Substitutions in a minibinder against a bacterial DUF4102 domain-containing protein

Target sequence: MRKVINGKTYRTHTAQLIVTLPSPFPKTDNKWHETRLYRNQRGAYFLAGEGGASSRWAKITPSGAIAGEGIEPISKDEALAYAKYAGLSLNRFARAGFEPVEGH

Starting binder sequence: MDYFDEFLEEIFEALIKIHVARIYRIFKNPDNEDTLYREIIKELRKLEDVIEYYKKQKKKELQ

Co-folded model of the target and the binder:
Amino acid sequence: MRKVINGKTYRTHTAQLIVTLPSPFPKTDNKWHETRLYRNQRGAYFLAGEGGASSRWAKITPSGAIAGEGIEPISKDEALAYAKYAGLSLNRFARAGFEPVEGH
Amino acid sequence: MDYFDEFLEEIFEALIKIHVARIYRIFKNPDNEDTLYREIIKELRKLEDVIEYYKKQKKKELQ
Repeated sequence: MRKVINGKTYRTHTAQLIVTLPSPFPKTDNKWHETRLYRNQRGAYFLAGEGGASSRWAKITPSGAIAGEGIEPISKDEALAYAKYAGLSLNRFARAGFEPVEGH
Repeated sequence: MDYFDEFLEEIFEALIKIHVARIYRIFKNPDNEDTLYREIIKELRKLEDVIEYYKKQKKKELQ
């Protein structure tokens, strides 16, 4: 998948896959989706995925919603939140470009 | 010990703040009501994902 957003190219084939976020909904639900977190060689983070007509990836038209796919650039802070959510190890955090944020 | 609950709540709060901030930025462009409606619905669906995943993680911990 490839998209140009604000003059910048995002490609899933050349980016580092950080984590796949499983859908919180079952595959039989129109809310089901598959979403992956990537980091490209520029150090930019983005989500890429696809899903049903009621999912976060749905295409919303004036006549209704349909299944869709897409790429969404996100901030480093958002990417960190998703990485924590997916339960990445500290070693994988470092390889994804994050610093450890836990400590007492 | 509540470290895991605090960690999960911190993550949840961060994701909620991100989506709320996006909704606010969408409202800063009021001249396009059709785009406004569609973009808000998209953000609400992302927030629904976060809430549902949090509920599933929390339920697993209480068992």

All structures and effects on binding here come from computation, not experiment.

Problem 1. Would the binder with F4->A, R38->A and E52->V be predicted to bind better or worse than the starting design?

Solution. Better, and it becomes the parent, the design on which further rounds build. On the binder's second helix, V52 packs against target P24 and F25 as glutamate did, and plausibly suits those nonpolar rings better. A38 still touches target I60, while position 4, on the first helix, makes no steady contact either way. Binder L15 gains target Y85 and binder Y53 gains target P22, though binder D49 loses its salt bridge to target R56. No single substitution can take the credit.

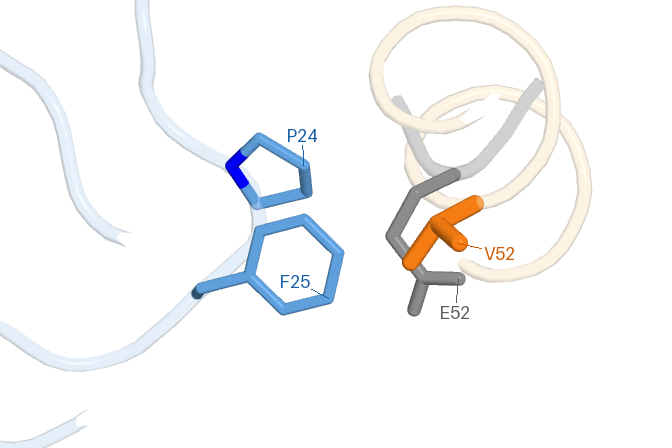
E52->V beside target P24 and F25, with the old side chain gray, the new one orange and target residues blue. Only one of the repeated predictions is pictured each time, with dashes for its possible hydrogen bonds; the text goes by what most predictions agree on, which may be fewer bonds.

Problem 2. Up, down or flat: how do L15->K, I18->Y and R22->N affect predicted binding?

Solution. Down, so the parent stays. The binder shifts, and K15 trades leucine's packing on target A81, Y82 and Y85 for salt bridges to target E72 and E78. N22 loses arginine's bridges to those glutamates, and Y18 loses isoleucine's contact with E78. The new ion pairs apparently cannot replace what the first helix gives up.

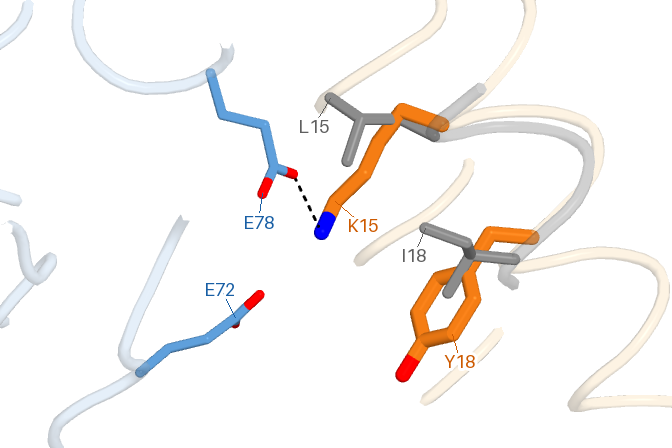
L15->K and I18->Y near target E72 and E78, with the old binder laid onto the new pose.

Problem 3. After F7->E, R45->F and Q57->I, is the binder expected to bind more or less avidly?

Solution. Apparently neither, and the parent is kept. Binder positions 7 and 57 make no steady contact before or after. F45 loses arginine's hydrogen bonds to the backbone of target A53 and S55, but still packs on that loop at S54 and S55 and adds R56, which may compensate.

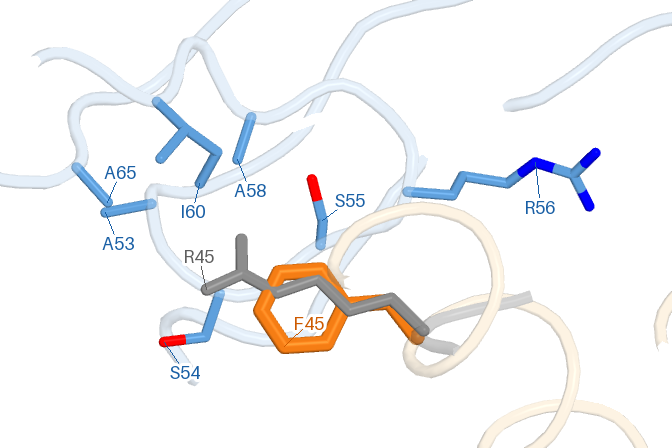
R45->F beside target A53, S54, S55 and R56.

Problem 4. What verdict would you predict for K46->A, D49->N and Y53->D?

Solution. Strongly unfavourable, and the model cannot place the binder with confidence. In the parent, which stays, K46 pairs with target E72, D49 hydrogen-bonds to target H33, and Y53 packs on target P22, P24 and Y85. Removing the lysine's charge and replacing a ring with a small acid probably undermines the second helix's grip.

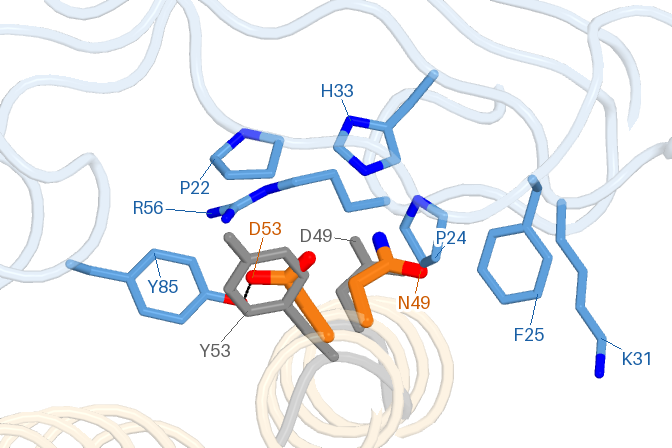
D49->N and Y53->D with target P22, P24, H33 and Y85.

Problem 5. Would the F12->L, K42->E, E48->I variant be predicted to bind better or worse than the parent?

Solution. Worse, with no reliable binding mode, so it is dropped. In the parent, F12 rests on target Y85, K42 on target I60, and E48 on target F25 and K31. Isoleucine cannot keep glutamate's salt bridge to K31, one possible cost among these changes.

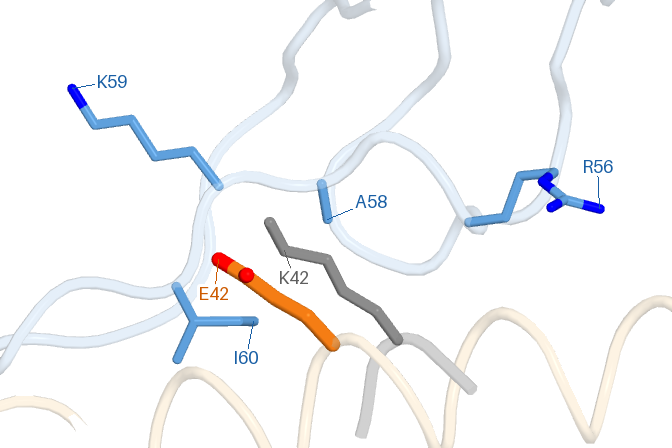
K42->E near target R56, A58, K59 and I60.

Problem 6. Up, down or flat: where does predicted binding go with E43->R, D49->P and K56->N?

Solution. Far down, and the parent stands. Arginine might relieve the repulsion between binder E43 and target E72, but the modelled complex is too uncertain to tell. Proline likely distorts the second helix and cannot reproduce D49's hydrogen bond to target H33. Asparagine may be too short to reach the backbone of target P24 as binder K56 does.

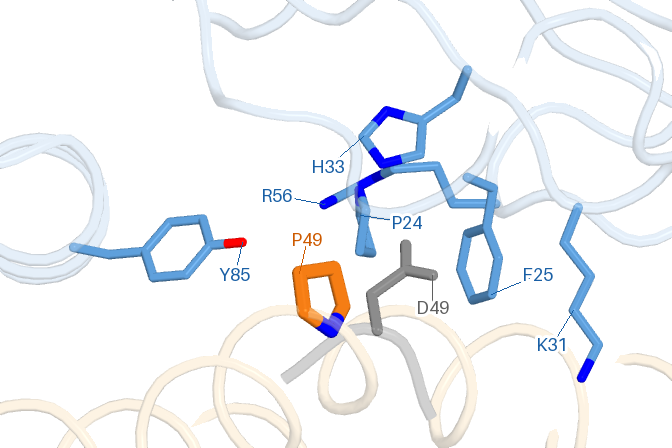
D49->P among target P24, F25, H33 and R56.

Problem 7. After L15->R, I18->T and R45->M, is the binder expected to bind more or less avidly?

Solution. Less avidly, it seems, so these are discarded. In a shifted pose, R15 pairs with target E78 and keeps A81 but leaves Y82 and Y85. T18 loses target E78, and M45 packs on the target's serine loop without hydrogen bonds. As in round 2, a charge at binder position 15 looks a poor exchange for packing on the tyrosines.

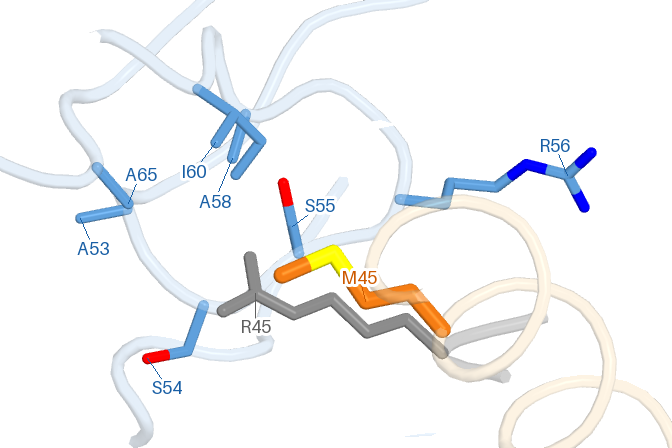
R45->M beside target A53, S54, S55 and R56.

Problem 8. What predicted verdict would you give A38->S, D49->E and Y53->L?

Solution. Unfavourable, with the binder's position left uncertain, and the parent remains. Serine adds polarity where A38 meets target I60, glutamate lengthens the acid that bonds to target H33, and leucine removes the ring lying on target P22, P24 and Y85. These sites may need shape as well as the right general chemistry.

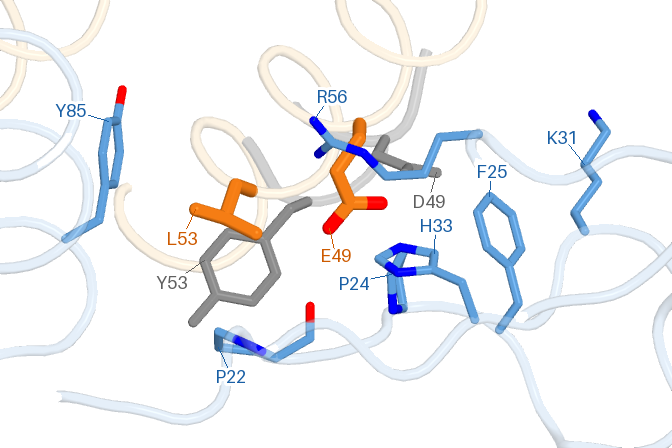
D49->E and Y53->L with target P22, P24, H33 and Y85.

Problem 9. Would the R22->E, Y37->K, E43->R variant be predicted to bind better or worse than the parent?

Solution. Worse, and no dependable pose emerges, so the parent is retained. Its Y37 only grazes target I60, whereas its R22 pairs with target E72 and E78. An acid at 22 would probably repel both, and arginine at binder position 43 does not rescue the combination.

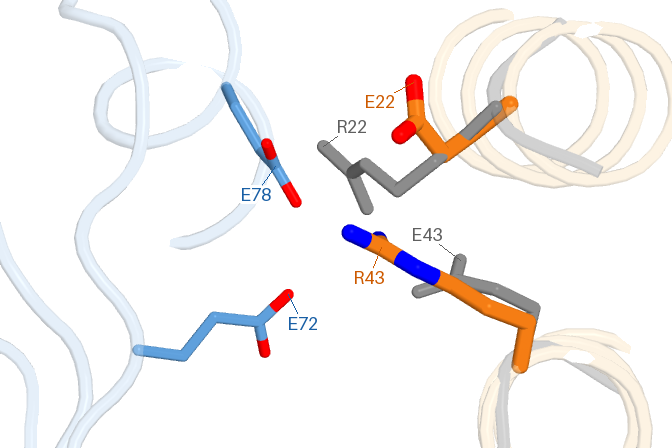
R22->E and E43->R near target E72 and E78, with the variant laid onto the earlier design's pose.

Problem 10. Up, down or flat: how do R45->Y, D49->M and Y53->G affect predicted binding?

Solution. Down, leaving the parent in place. The pose moves, and Y45 packs on target S54, S55 and A58 without arginine's hydrogen bonds. M49 packs on target H33, R56 and Y82 but loses the bond to H33. Backbone hydrogen bonds from M49 and G53 to target Y85 seem insufficient to offset these losses and the missing ring at 53.

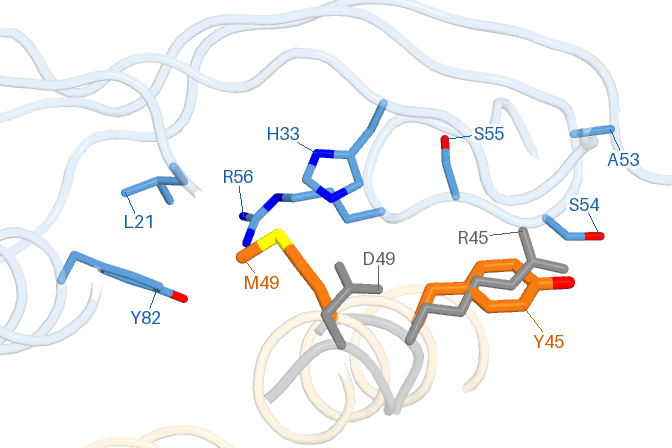
R45->Y and D49->M with target H33, S54, S55, R56 and Y82.

Problem 11. After R22->L, D49->T and K56->L, is the binder expected to bind more or less avidly?

Solution. Much less avidly, it seems; the variant has no trustworthy pose and is set aside. Leucine side chains can make neither R22's salt bridges to target E72 and E78 nor a hydrogen bond to the backbone of target P24. Threonine, which is poorly suited to helices, may also miss target H33.

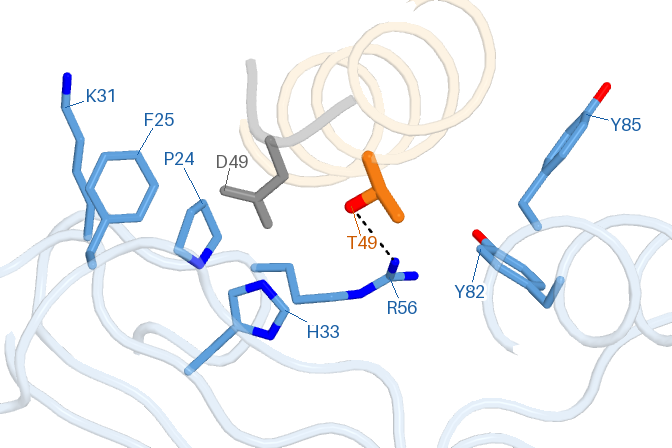
D49->T among target P24, H33, R56 and Y85.

Problem 12. What verdict would you predict for I11->L, F12->M and K46->A?

Solution. Strongly unfavourable, with no convincing placement, so the parent holds. Its I11 packs on target K84 and Y85, and its F12 on Y85, and both replacements stay hydrophobic. K46->A, shared with round 4, removes a salt bridge to target E72 and packing on target R56. That makes it a suspect, though it is never tested alone.

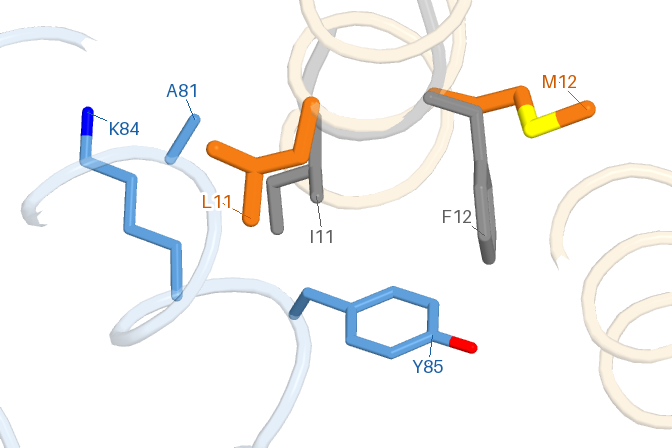
I11->L and F12->M near target A81, K84 and Y85, with the variant laid onto the earlier design's pose.

Problem 13. Would the F12->Y, L15->R, Y53->F variant be predicted to bind better or worse than the parent?

Solution. Far worse, and it is not carried forward. The aromatic swaps add one hydroxyl and remove another near target Y85, while arginine again brings charge to L15's site on target A81, Y82 and Y85. That charge may be costly, but the pose is too doubtful to assign blame.

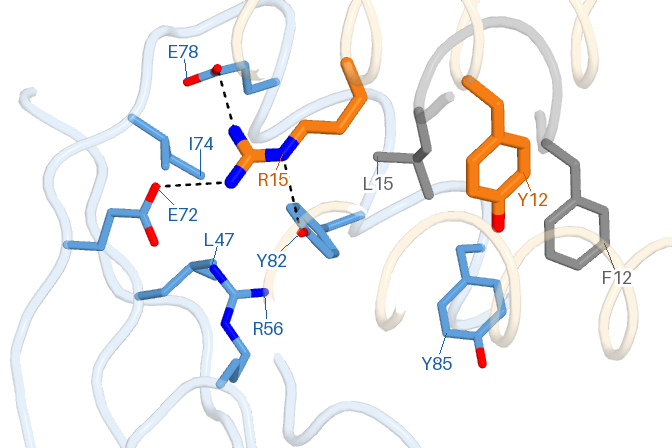
L15->R and F12->Y with target E72, E78, Y82 and Y85.

Problem 14. Up, down or flat: what do F12->V, Y37->R and K56->Q do to predicted binding?

Solution. Far up, and this becomes the parent. Q56 keeps the hydrogen bond to the backbone of target P24 and now packs on that proline too. V12 gives up target Y85, which binder V50 now contacts, and R37 only brushes target I60 and T61. Glutamine's reach and neutral amide may suit this loop, but these modest changes do not fully explain so large a gain.

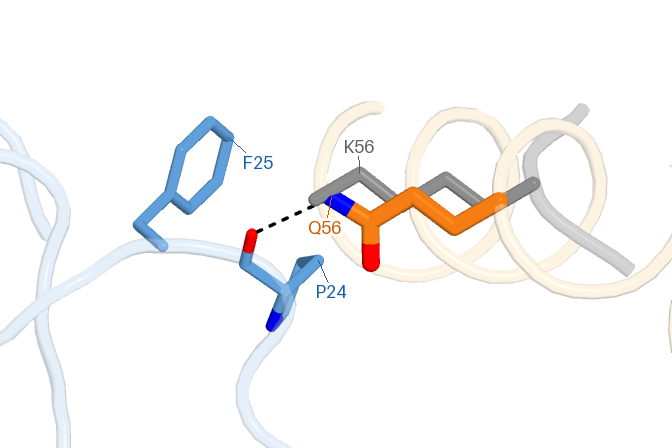
K56->Q beside target P24 and F25.

Problem 15. After H19->L, A38->G and I41->Q, is the binder expected to bind more or less avidly?

Solution. Less avidly, it seems, so the round 14 parent stays. L19 loses histidine's hydrogen bond to target Y82 and most of its packing there. G38 leaves target I60 and Q41 scarcely reaches it, suggesting that this nonpolar side chain wants hydrophobic cover. Binder L15 also loses target A81.

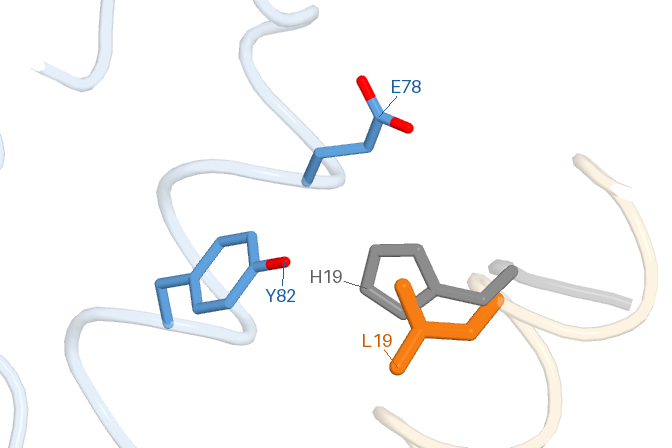
H19->L near target E78 and Y82.

Problem 16. What predicted verdict would you give F7->E, R45->G and Y53->F?

Solution. Strongly unfavourable, with no well-defined complex, and the parent is unchanged. F7 merely skims target H104, and F7->E was tolerated in round 3. Glycine removes R45's side chain from target A53, S54 and S55 and may loosen the helix. Y53->F also featured in round 13, so the lost hydroxyl could matter too.

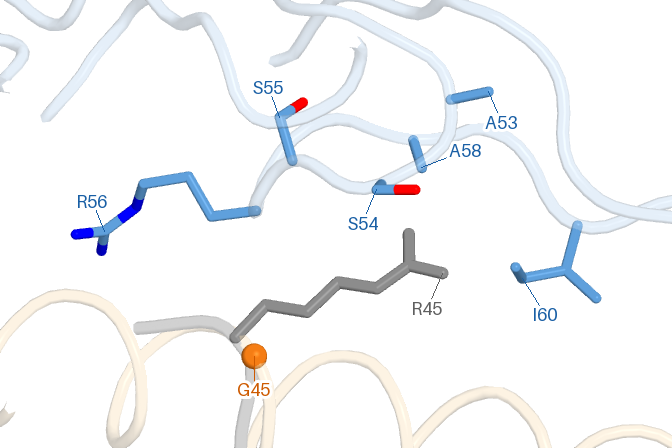
R45->G beside target A53, S54, S55 and R56.

Problem 17. Would the R45->Q, E48->Y, D49->M variant be predicted to bind better or worse than the parent?

Solution. Far worse, so the parent stays. Q45 still packs on the target loop but hydrogen-bonds only to A53. Y48 loses target F25 and the salt bridge to target K31. M49 again trades the bond to target H33 for packing, and binder Y53 slips off target P24. Extra nonpolar contact apparently cannot replace these polar links.

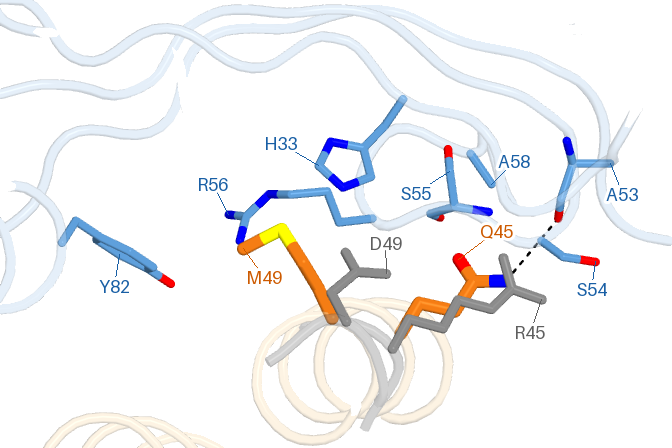
R45->Q and D49->M with target H33, A53, S54, S55 and Y82.

The best design is the round 14 parent, predicted to bind far better than the start, with a confidently modelled interface. It carries F4->A, F12->V, Y37->R, R38->A, E52->V and K56->Q.

Final binder sequence: MDYADEFLEEIVEALIKIHVARIYRIFKNPDNEDTLRAEIIKELRKLEDVIVYYKQQKKKELQ

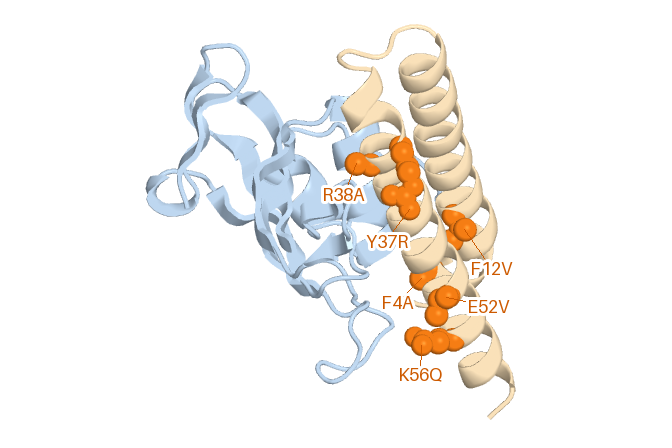
The final complex, with the target pale blue, the binder pale orange and side chains that differ from the start as orange spheres.

Because substitutions come in groups, preferences at single positions are inferences. On the binder's first helix, the predictions favor hydrophobic I11 and L15 against the target helix bearing A81, Y82, K84 and Y85. They also favor I18 on target E78, H19 bonding to target Y82, and positive R22 facing target E72 and E78.

On the second helix, they favor nonpolar A38 and I41 over target I60, K46 paired with target E72, E48 with target K31, and D49 bonded to target H33. Position 45 seems to need a large side chain on the target's serine loop, either arginine or possibly phenylalanine. V52, Y53 and Q56 cover the target loop around P24, while V50 and Y53 meet target Y85.

The predictions argue against a charge at binder position 15, glycine at the interface, proline within a helix, and stripping the charges at 22, 46 or 48. Every variant that replaces D49 or Y53 is predicted to bind worse, even when the replacement is chemically similar.